# Improving a Minibinder Against a Knr4/Smi1-like Domain

The target is a Knr4/Smi1-like domain-containing protein from Planctomycetia.

Target sequence: MADIDSLIQQLDQSGKDVFWQGKASQESIEKLESLLGSRLPVSFKTFLAEYGGGGVVEEEVSGIEDDDPTLEHRGTVYGDTLLCREDYSLPENLVVIYLGADDVVWCLDVSQFDGDECPVVAFDVFSKSTKPLAPTFNDFLAEYLTLRISA

Starting binder sequence: LVKETPAMEAYKEKMKKKKSPKDSRKIVKYLLHLAYLAEKGRPSFDLEELKKRVPSITEEDFEEMKEVVKEYLEIKEAKKKELEEKQ

Backbone model:
Amino acid sequence: MADIDSLIQQLDQSGKDVFWQGKASQESIEKLESLLGSRLPVSFKTFLAEYGGGGVVEEEVSGIEDDDPTLEHRGTVYGDTLLCREDYSLPENLVVIYLGADDVVWCLDVSQFDGDECPVVAFDVFSKSTKPLAPTFNDFLAEYLTLRISA
Amino acid sequence: LVKETPAMEAYKEKMKKKKSPKDSRKIVKYLLHLAYLAEKGRPSFDLEELKKRVPSITEEDFEEMKEVVKEYLEIKEAKKKELEEKQ
């Protein structure tokens, strides 16, 4: 698939308002897995390690703020996941990577690992059902970046 | 989940001009979370807690944020009543 780092460089040079949290340490990523109660796919951990979360401002992928995975803020993986678990009955096998303004919730389905990767799904906060979005986080991220580079 | 009002958009643009990009983003995420909590009946307006996250926040910035959240709630309640009357 397309080189994620090249797509991010293209997004950074696109003129759009872009924000990256900054590198997350391996210790913080491992702590996040412990807090969530599940392992994360290698592609998402690589993204957190290099960029920490982010993207186009107001459409950011959830991440780790200030290299502290325990923060329960909107926009953190832990905070967004806990909010959805508490308020929308998010199943424990879903980890939130995007919490949008119009009931858009995109998640990793950590019950469906194939090797080191698991799919990305859309969670419907009303019906509580899921819809597949991408077979892996990197497939999702490549599409996310490509659409925003061209728009 | 919060659908932004014109006052929220104006506040966001004001903070983007007054604060560093990192600080303005934290302020905007905090605003959205406050509006969310307030709509759920769990409002939490704590300037001292916000100052720990964003030391550049002023008392004036925070008071303005609270007014924006109050307006958000008024608009949401008015739209809810309008829809119920149409049913």

Every structure and outcome below was computed from modelled complexes and their interfaces, not measured in a laboratory.

## 1. Arg25 to Glu, Lys40 to Pro, Arg53 to Met

Variant Arg25 to Glu, Lys40 to Pro and Arg53 to Met, scored against the target: a large predicted loss in affinity. The starting design remained the running best. In it, binder Arg25 (helix 2) packed on target Phe19 and formed a salt bridge with target Glu60, while Arg53 (helix 3) hydrogen-bonded to target His73. Lys40 made only slight contact with target Tyr88. The mutant had no reliable predicted placement. Glu25 would probably repel target Glu60, though the three effects cannot be separated.

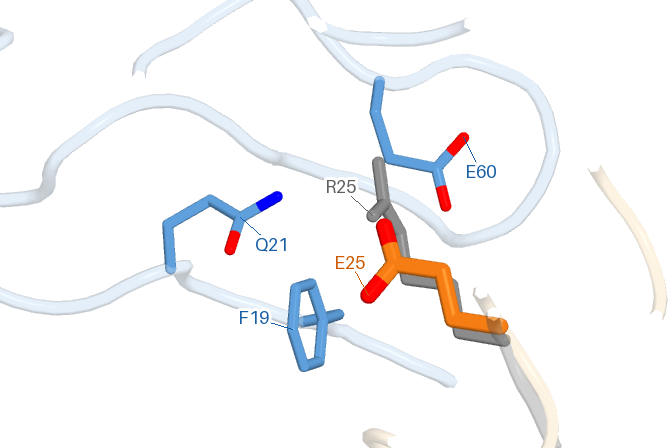
Arg25 to Glu near target Phe19, Gln21 and Glu60, with the variant laid onto the earlier pose; the old side chain is gray, the new one orange and the target's residues blue. The close-ups each come from a single predicted structure, whose polar contacts are dashed; the description keeps to bonds found in a majority of the models.

## 2. Lys12 to His, His33 to Leu, Lys40 to Ile

The predicted interaction between the target and the Lys12 to His, His33 to Leu, Lys40 to Ile variant suffered badly, so none of the three was kept. Binder Lys12 (helix 1) had packed on target Glu58 and paired with its charge. His33 (helix 2) had rested on target Arg74, and Lys40, further along that helix, lay at the edge of target Tyr88. No trustworthy pose emerged for the mutant. Histidine is usually mostly neutral, so a weaker attraction to Glu58 may have contributed.

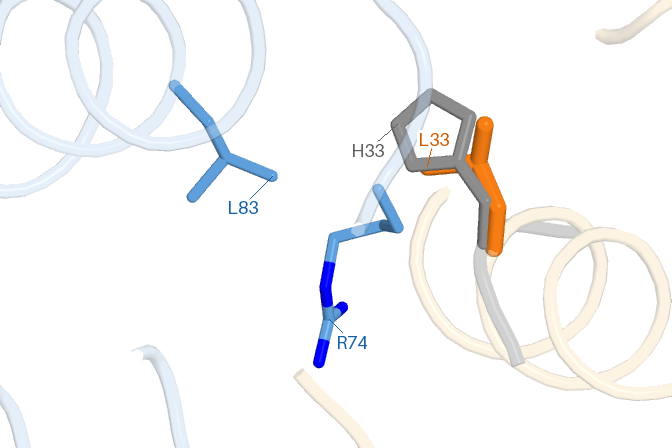
His33 to Leu near target Arg74 and Leu83, with the variant laid onto the earlier pose.

## 3. Pro21 to Val, Lys26 to Arg, Tyr36 to Arg

Outcome of Pro21 to Val, Lys26 to Arg and Tyr36 to Arg: predicted to stabilize the complex with the target by a large margin. All three, on helix 2, were carried forward into a new running best.

Pro21 had no steady contact; Val21 packed on target Phe19. Arg26 kept Lys26's packing on target Glu65 and its salt bridges with Glu65 and Asp66, and added a hydrogen bond to target Gln21. Tyr36 had packed on target Leu83 and Asp87 and hydrogen-bonded to Asp87. Arg36 still packed on Leu83, but formed salt bridges with Glu86 and Asp87. A positive charge plausibly suits that acidic pair better than a neutral tyrosine. The pose also shifted, so the gain belongs to the group.

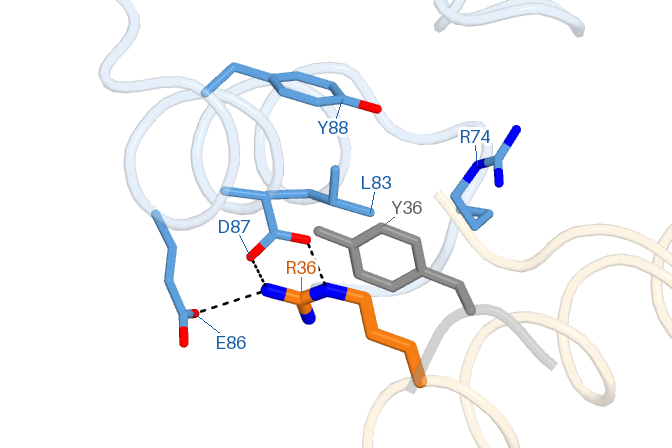
Tyr36 to Arg near target Arg74, Leu83, Glu86, Asp87 and Tyr88.

## 4. Val21 to Phe, His33 to Lys

Val21 to Phe with His33 to Lys left the binder's predicted hold on the target much looser than the running best's, and both were dropped. Binder Val21 had packed on target Phe19, and His33 on target His73, both from helix 2. The mutant gave no dependable pose. Phe21 may have been too bulky for the space beside Phe19, but the paired change at position 33 leaves that untested.

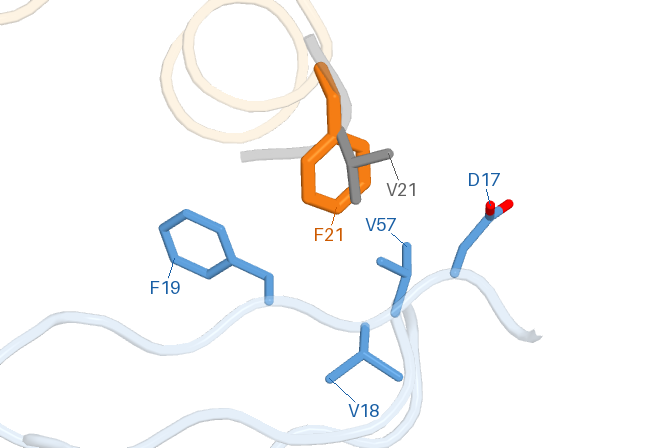
Val21 to Phe near target Asp17, Val18, Phe19 and Val57.

## 5. Glu4 to Tyr, Lys29 to Tyr

Variant Glu4 to Tyr and Lys29 to Tyr, scored against the target: a clear predicted gain in affinity. Both substitutions entered the running best. Position 4, in the loop before helix 1, had no steady target contact before or after. On helix 2, Lys29 had formed a salt bridge with target Glu60 and packed on target Arg74 and Gly75. Tyr29 replaced the salt bridge with a hydrogen bond to Glu60, kept the packing and added packing on Glu60 itself. A neutral aromatic ring may sit more easily than lysine beside positive Arg74. The contacts point to position 29, but the pair was never split.

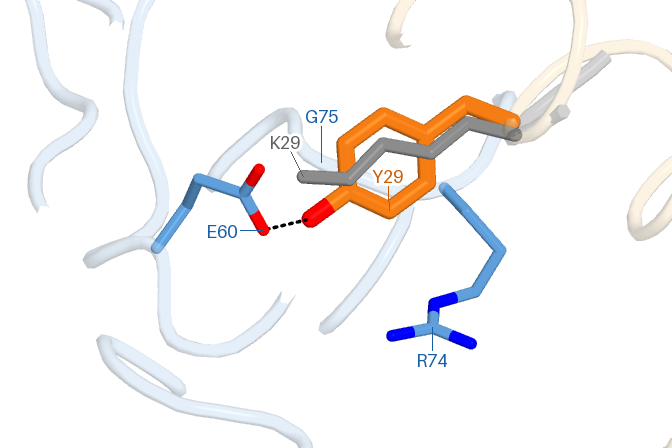
Lys29 to Tyr near target Glu60, Arg74 and Gly75.

## 6. Arg25 to Leu, Arg26 to Ala, His33 to Tyr

The interaction between the target and the Arg25 to Leu, Arg26 to Ala, His33 to Tyr variant suffered severely in the prediction. The running best stood. There, all on helix 2, binder Arg25 packed on target Phe19, Val57 and Glu58 and paired with Glu60; Arg26 engaged target Gln21, Glu65 and Asp66; and His33 packed on target Glu72 and His73. The mutant had no credible pose. Removing two positive charges facing acidic residues is a likely part of the cause.

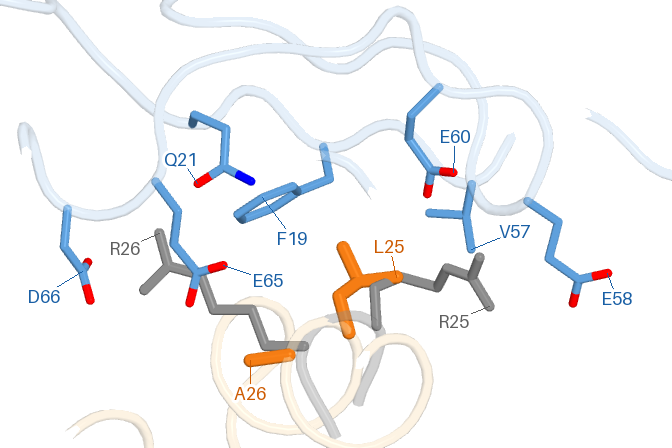
Arg25 to Leu and Arg26 to Ala near target Phe19, Gln21, Val57, Glu58, Glu60, Glu65 and Asp66.

## 7. Arg26 to Phe, Leu32 to His, Arg53 to Asn

Outcome of Arg26 to Phe, Leu32 to His and Arg53 to Asn: predicted to destabilize the complex with the target strongly. The mutant was set aside. Binder Arg26 had held target Gln21, Glu65 and Asp66; Leu32, also on helix 2, had made only marginal contact with target Arg74; and Arg53, on helix 3, had packed on target Leu71. The model could not place the mutant convincingly. Phe26 cannot form salt bridges with the acidic pair, which may explain part of the loss.

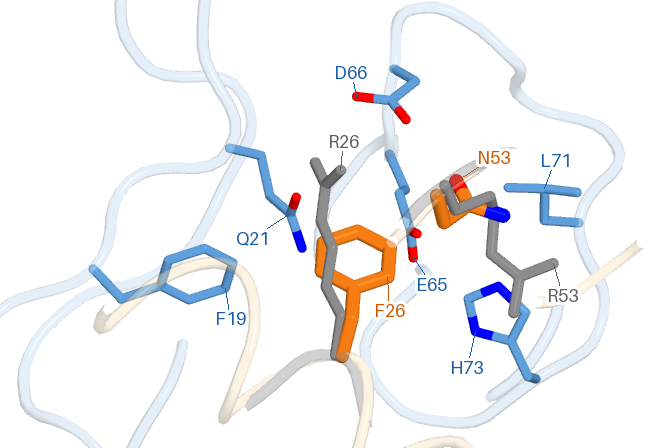
Arg26 to Phe and Arg53 to Asn near target Phe19, Gln21, Glu65, Asp66, Leu71 and His73, with the variant laid onto the earlier pose.

## 8. Leu1 to Ile, Arg36 to Gln, Arg53 to Gln

Leu1 to Ile, Arg36 to Gln and Arg53 to Gln left the binder's predicted hold far looser than the running best's, and they went no further. In the N-terminal loop, Ile1 kept the backbone hydrogen bond to target Tyr88 and the packing on Tyr88 and Leu99, but lost target Leu83. Gln36 still packed on Leu83, yet had only a hydrogen bond to target Asp87 where Arg36 had salt bridges with Glu86 and Asp87. Gln53 lost Arg53's packing on target Leu71. The missing charge at position 36 is a plausible contributor.

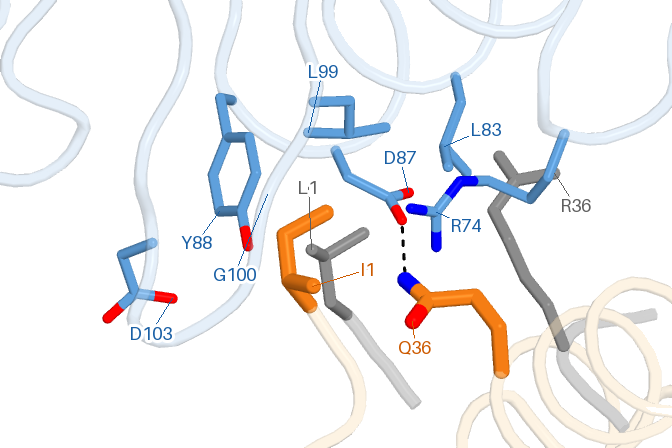
Leu1 to Ile and Arg36 to Gln near target Arg74, Leu83, Asp87, Tyr88, Leu99, Gly100 and Asp103.

## 9. Arg25 to Leu, Arg26 to Pro, Arg42 to Phe

Variant Arg25 to Leu, Arg26 to Pro and Arg42 to Phe, scored against the target: a large predicted loss in affinity. The running best was unchanged. Its Arg25 and Arg26 reached target Glu60 and the Glu65–Asp66 pair, while Arg42, in the loop after helix 2, formed a salt bridge with target Glu86. No reliable pose was found for the mutant. Three positive charges vanished at once, and proline commonly disrupts helices, so the causes are entangled.

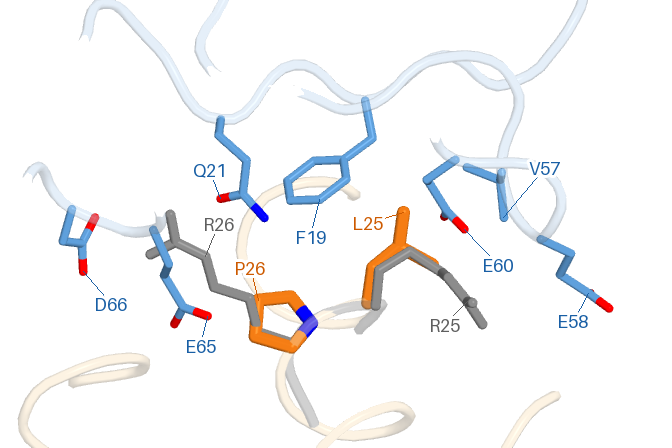
Arg26 to Pro and Arg25 to Leu near target Phe19, Gln21, Val57, Glu58, Glu60, Glu65 and Asp66, with the variant laid onto the earlier pose.

## 10. Tyr29 to Lys, Arg36 to Tyr

The predicted interaction between the target and the Tyr29 to Lys, Arg36 to Tyr variant suffered greatly, so Tyr29 and Arg36 stayed. Lys29 recovered a salt bridge with target Glu60 but lost the packing on it. Tyr36 packed on target Leu83 and Asp87 and hydrogen-bonded to Glu86, without Arg36's salt bridges. Binder Leu1 also lost its backbone hydrogen bond to target Tyr88. Losing charge opposite Glu86 and Asp87 probably hurt, though either substitution could have dominated.

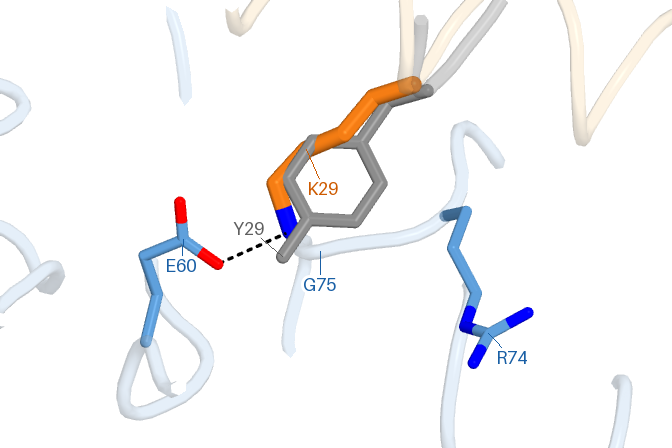
Tyr29 to Lys near target Glu60, Arg74 and Gly75.

## 11. Lys3 to Arg, Arg25 to Leu

Outcome of Lys3 to Arg and Arg25 to Leu: predicted to destabilize the complex with the target by a wide margin. Neither was adopted. Arg3, in the N-terminal loop, gained a salt bridge with target Asp102. Leu25 still packed on target Phe19 and Glu60, but lost Val57, Glu58 and the salt bridge with Glu60. Leucine has no charge to offer Glu60, a likely weakness that the new contact at position 3 did not offset.

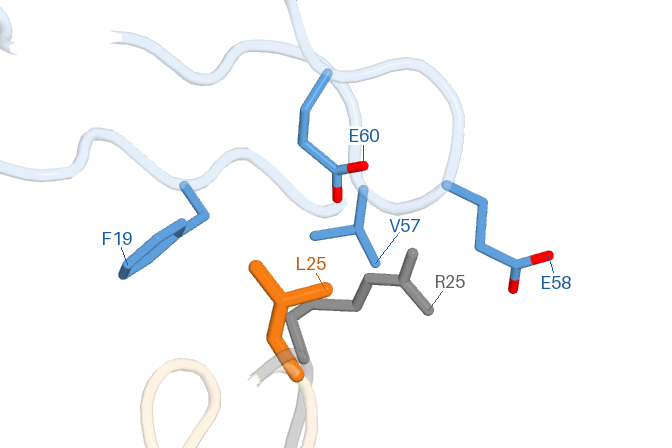
Arg25 to Leu near target Phe19, Val57, Glu58 and Glu60.

## 12. Val21 to Phe, Lys22 to Tyr, His33 to Asn

Val21 to Phe, Lys22 to Tyr and His33 to Asn left the binder's predicted hold much looser than the running best's, which was retained. On helix 2, Val21 had made light contact around target Phe19, Lys22 had packed on Phe19, and His33 had packed on target Glu72 and His73. The mutant's placement was unreliable. Two added aromatic rings may have crowded the Phe19 region, but the lost pose prevents a firm explanation.

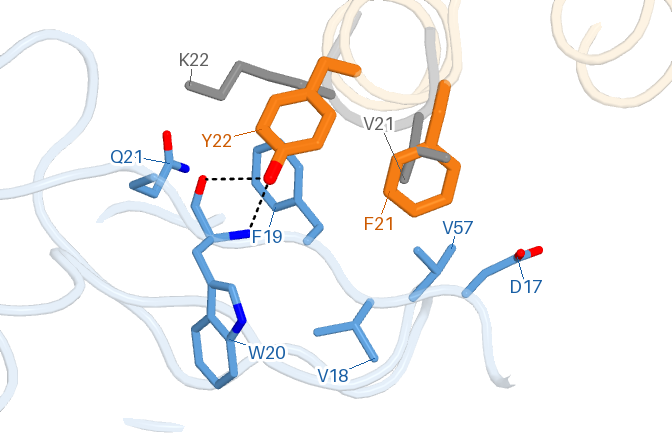
Val21 to Phe and Lys22 to Tyr near target Asp17, Val18, Phe19, Trp20, Gln21 and Val57.

## 13. Arg26 to Lys, Tyr29 to Lys

Variant Arg26 to Lys and Tyr29 to Lys, scored against the target: a large predicted loss in affinity. Both were rejected. Lys26 still packed on target Glu65 and paired with Asp66, but lost the hydrogen bond to Gln21 and the salt bridge with Glu65. Lys29 paired with target Glu60, yet its positive charge lay close to target Arg74, and packing on Gly75 disappeared. That like-charge contact offers one plausible reason.

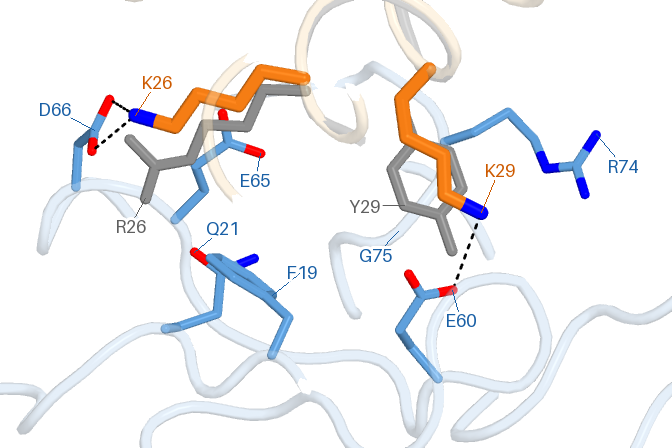
Arg26 to Lys and Tyr29 to Lys near target Phe19, Gln21, Glu60, Glu65, Asp66, Arg74 and Gly75.

## 14. Lys22 to Glu, Tyr29 to Phe, Arg53 to Ser

The predicted interaction between the target and the Lys22 to Glu, Tyr29 to Phe, Arg53 to Ser variant suffered heavily. The running best survived intact. In it, binder Lys22 packed on target Phe19, Tyr29 hydrogen-bonded to target Glu60, and Arg53 packed on target Leu71. With no dependable pose, the mutant's new contacts are unknown. Phe29 lacks the hydroxyl needed for tyrosine's side-chain hydrogen bond, but that is only one of three changes.

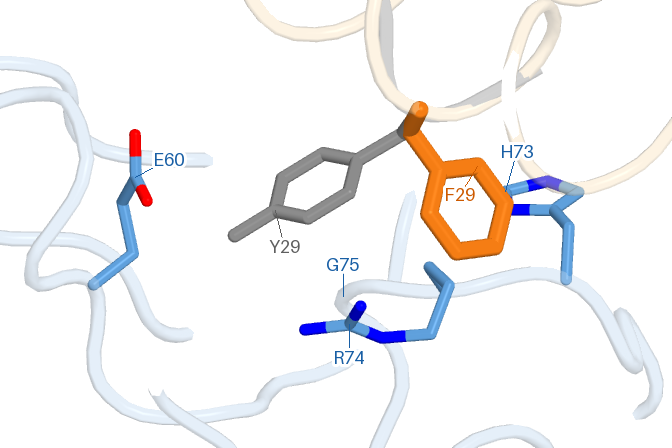
Tyr29 to Phe near target Glu60, His73, Arg74 and Gly75, with the variant laid onto the earlier pose.

## 15. Leu1 to Phe, Lys12 to Arg, Lys22 to Ser

Outcome of Leu1 to Phe, Lys12 to Arg and Lys22 to Ser: predicted to destabilize the complex with the target strongly. The trio was discarded. Phe1 packed on target Arg74 and Leu99, but lost Leu83, Tyr88 and the backbone hydrogen bond to Tyr88. Arg12 kept the salt bridge with target Glu58 without the packing, and Ser22 still packed on target Phe19. The pose shifted. The larger Phe1 may have fitted poorly where Leu1 had nestled.

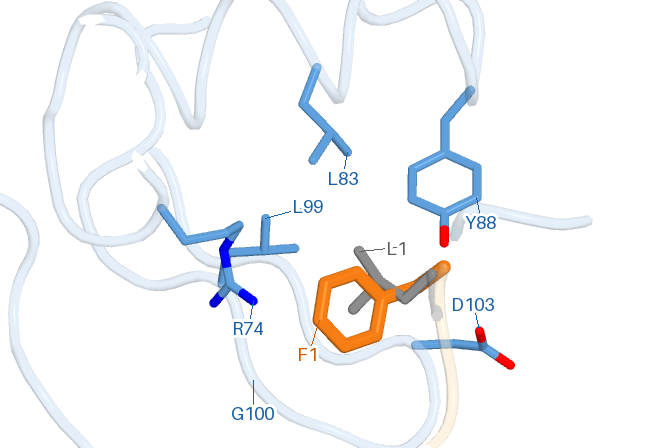
Leu1 to Phe near target Arg74, Leu83, Tyr88, Leu99, Gly100 and Asp103.

## 16. Tyr29 to Phe, Arg42 to Glu

Tyr29 to Phe and Arg42 to Glu left the binder's predicted hold clearly looser than the running best's, so both were turned down. Phe29 packed on target Arg74 and Gly75 but lost the hydrogen bond to Glu60 and the packing on it. Glu42 lost Arg42's salt bridge with target Glu86. Contacts from binder Leu1 to Tyr88 and Lys40 to Asp87 also weakened. A missing hydroxyl and a reversed charge both fit the decline.

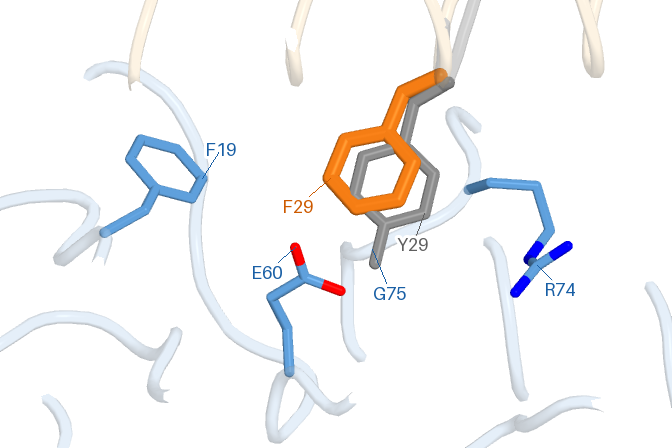
Tyr29 to Phe near target Phe19, Glu60, Arg74 and Gly75.

## 17. Tyr29 to Gly, Leu32 to Val

Variant Tyr29 to Gly and Leu32 to Val, scored against the target: a large predicted loss in affinity. Neither was carried forward. Gly29 kept only a trace of contact with target Arg74, having lost the interactions with Glu60 and Gly75. Val32 packed on target Ala101, but in a different overall pose. Glycine has no side chain to replace the tyrosine ring, a probable part of the loss.

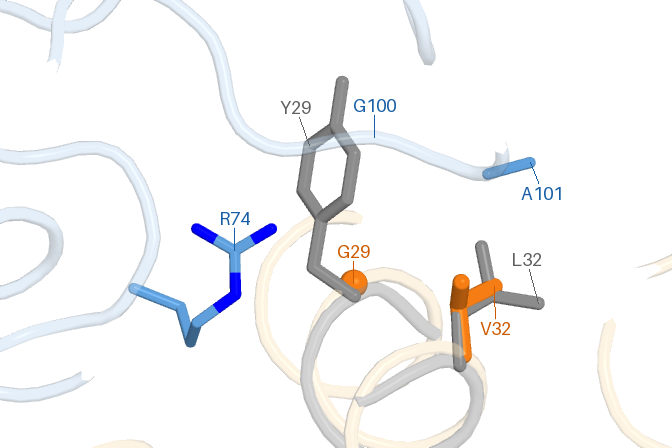
Tyr29 to Gly and Leu32 to Val near target Arg74, Gly100 and Ala101, with the old binder laid onto the new pose.

## What this target wants from a binder

The overall best was the mutant from the fifth trial, predicted to be far better than the start. It carries Glu4 to Tyr, Pro21 to Val, Lys26 to Arg, Lys29 to Tyr and Tyr36 to Arg.

Final binder sequence: LVKYTPAMEAYKEKMKKKKSVKDSRRIVYYLLHLARLAEKGRPSFDLEELKKRVPSITEEDFEEMKEVVKEYLEIKEAKKKELEEKQ

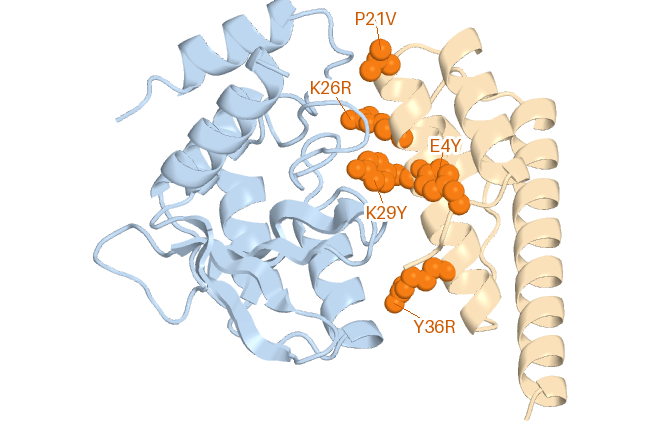
The whole final complex, with the target pale blue, the binder pale orange and the side chains that differ from the start shown as orange spheres.

The predictions favor a helix 2 rich in positive charge against the target's acidic surface. Arg25 faces Glu60, Arg26 faces Glu65 and Asp66, and Arg36 faces Glu86 and Asp87. Neutral or acidic replacements there always appeared in losing mutants, and so did lysine at position 26. Arg42, facing Glu86, and Lys12, facing Glu58, are also worth keeping.

Position 29 appears to want a ring with a hydroxyl: tyrosine came with a gain, while lysine, phenylalanine and glycine came with losses. Beside target Phe19, the predictions favor a compact Val21 over phenylalanine. At the N-terminus they favor Leu1, which reaches Leu83, Tyr88 and Leu99, over isoleucine or phenylalanine.

His33 and Arg53 are best left alone for now, since every replacement tried there accompanied a loss. All these lessons keep some doubt, because every mutant combined at least two substitutions. Testing them singly would show which matter most.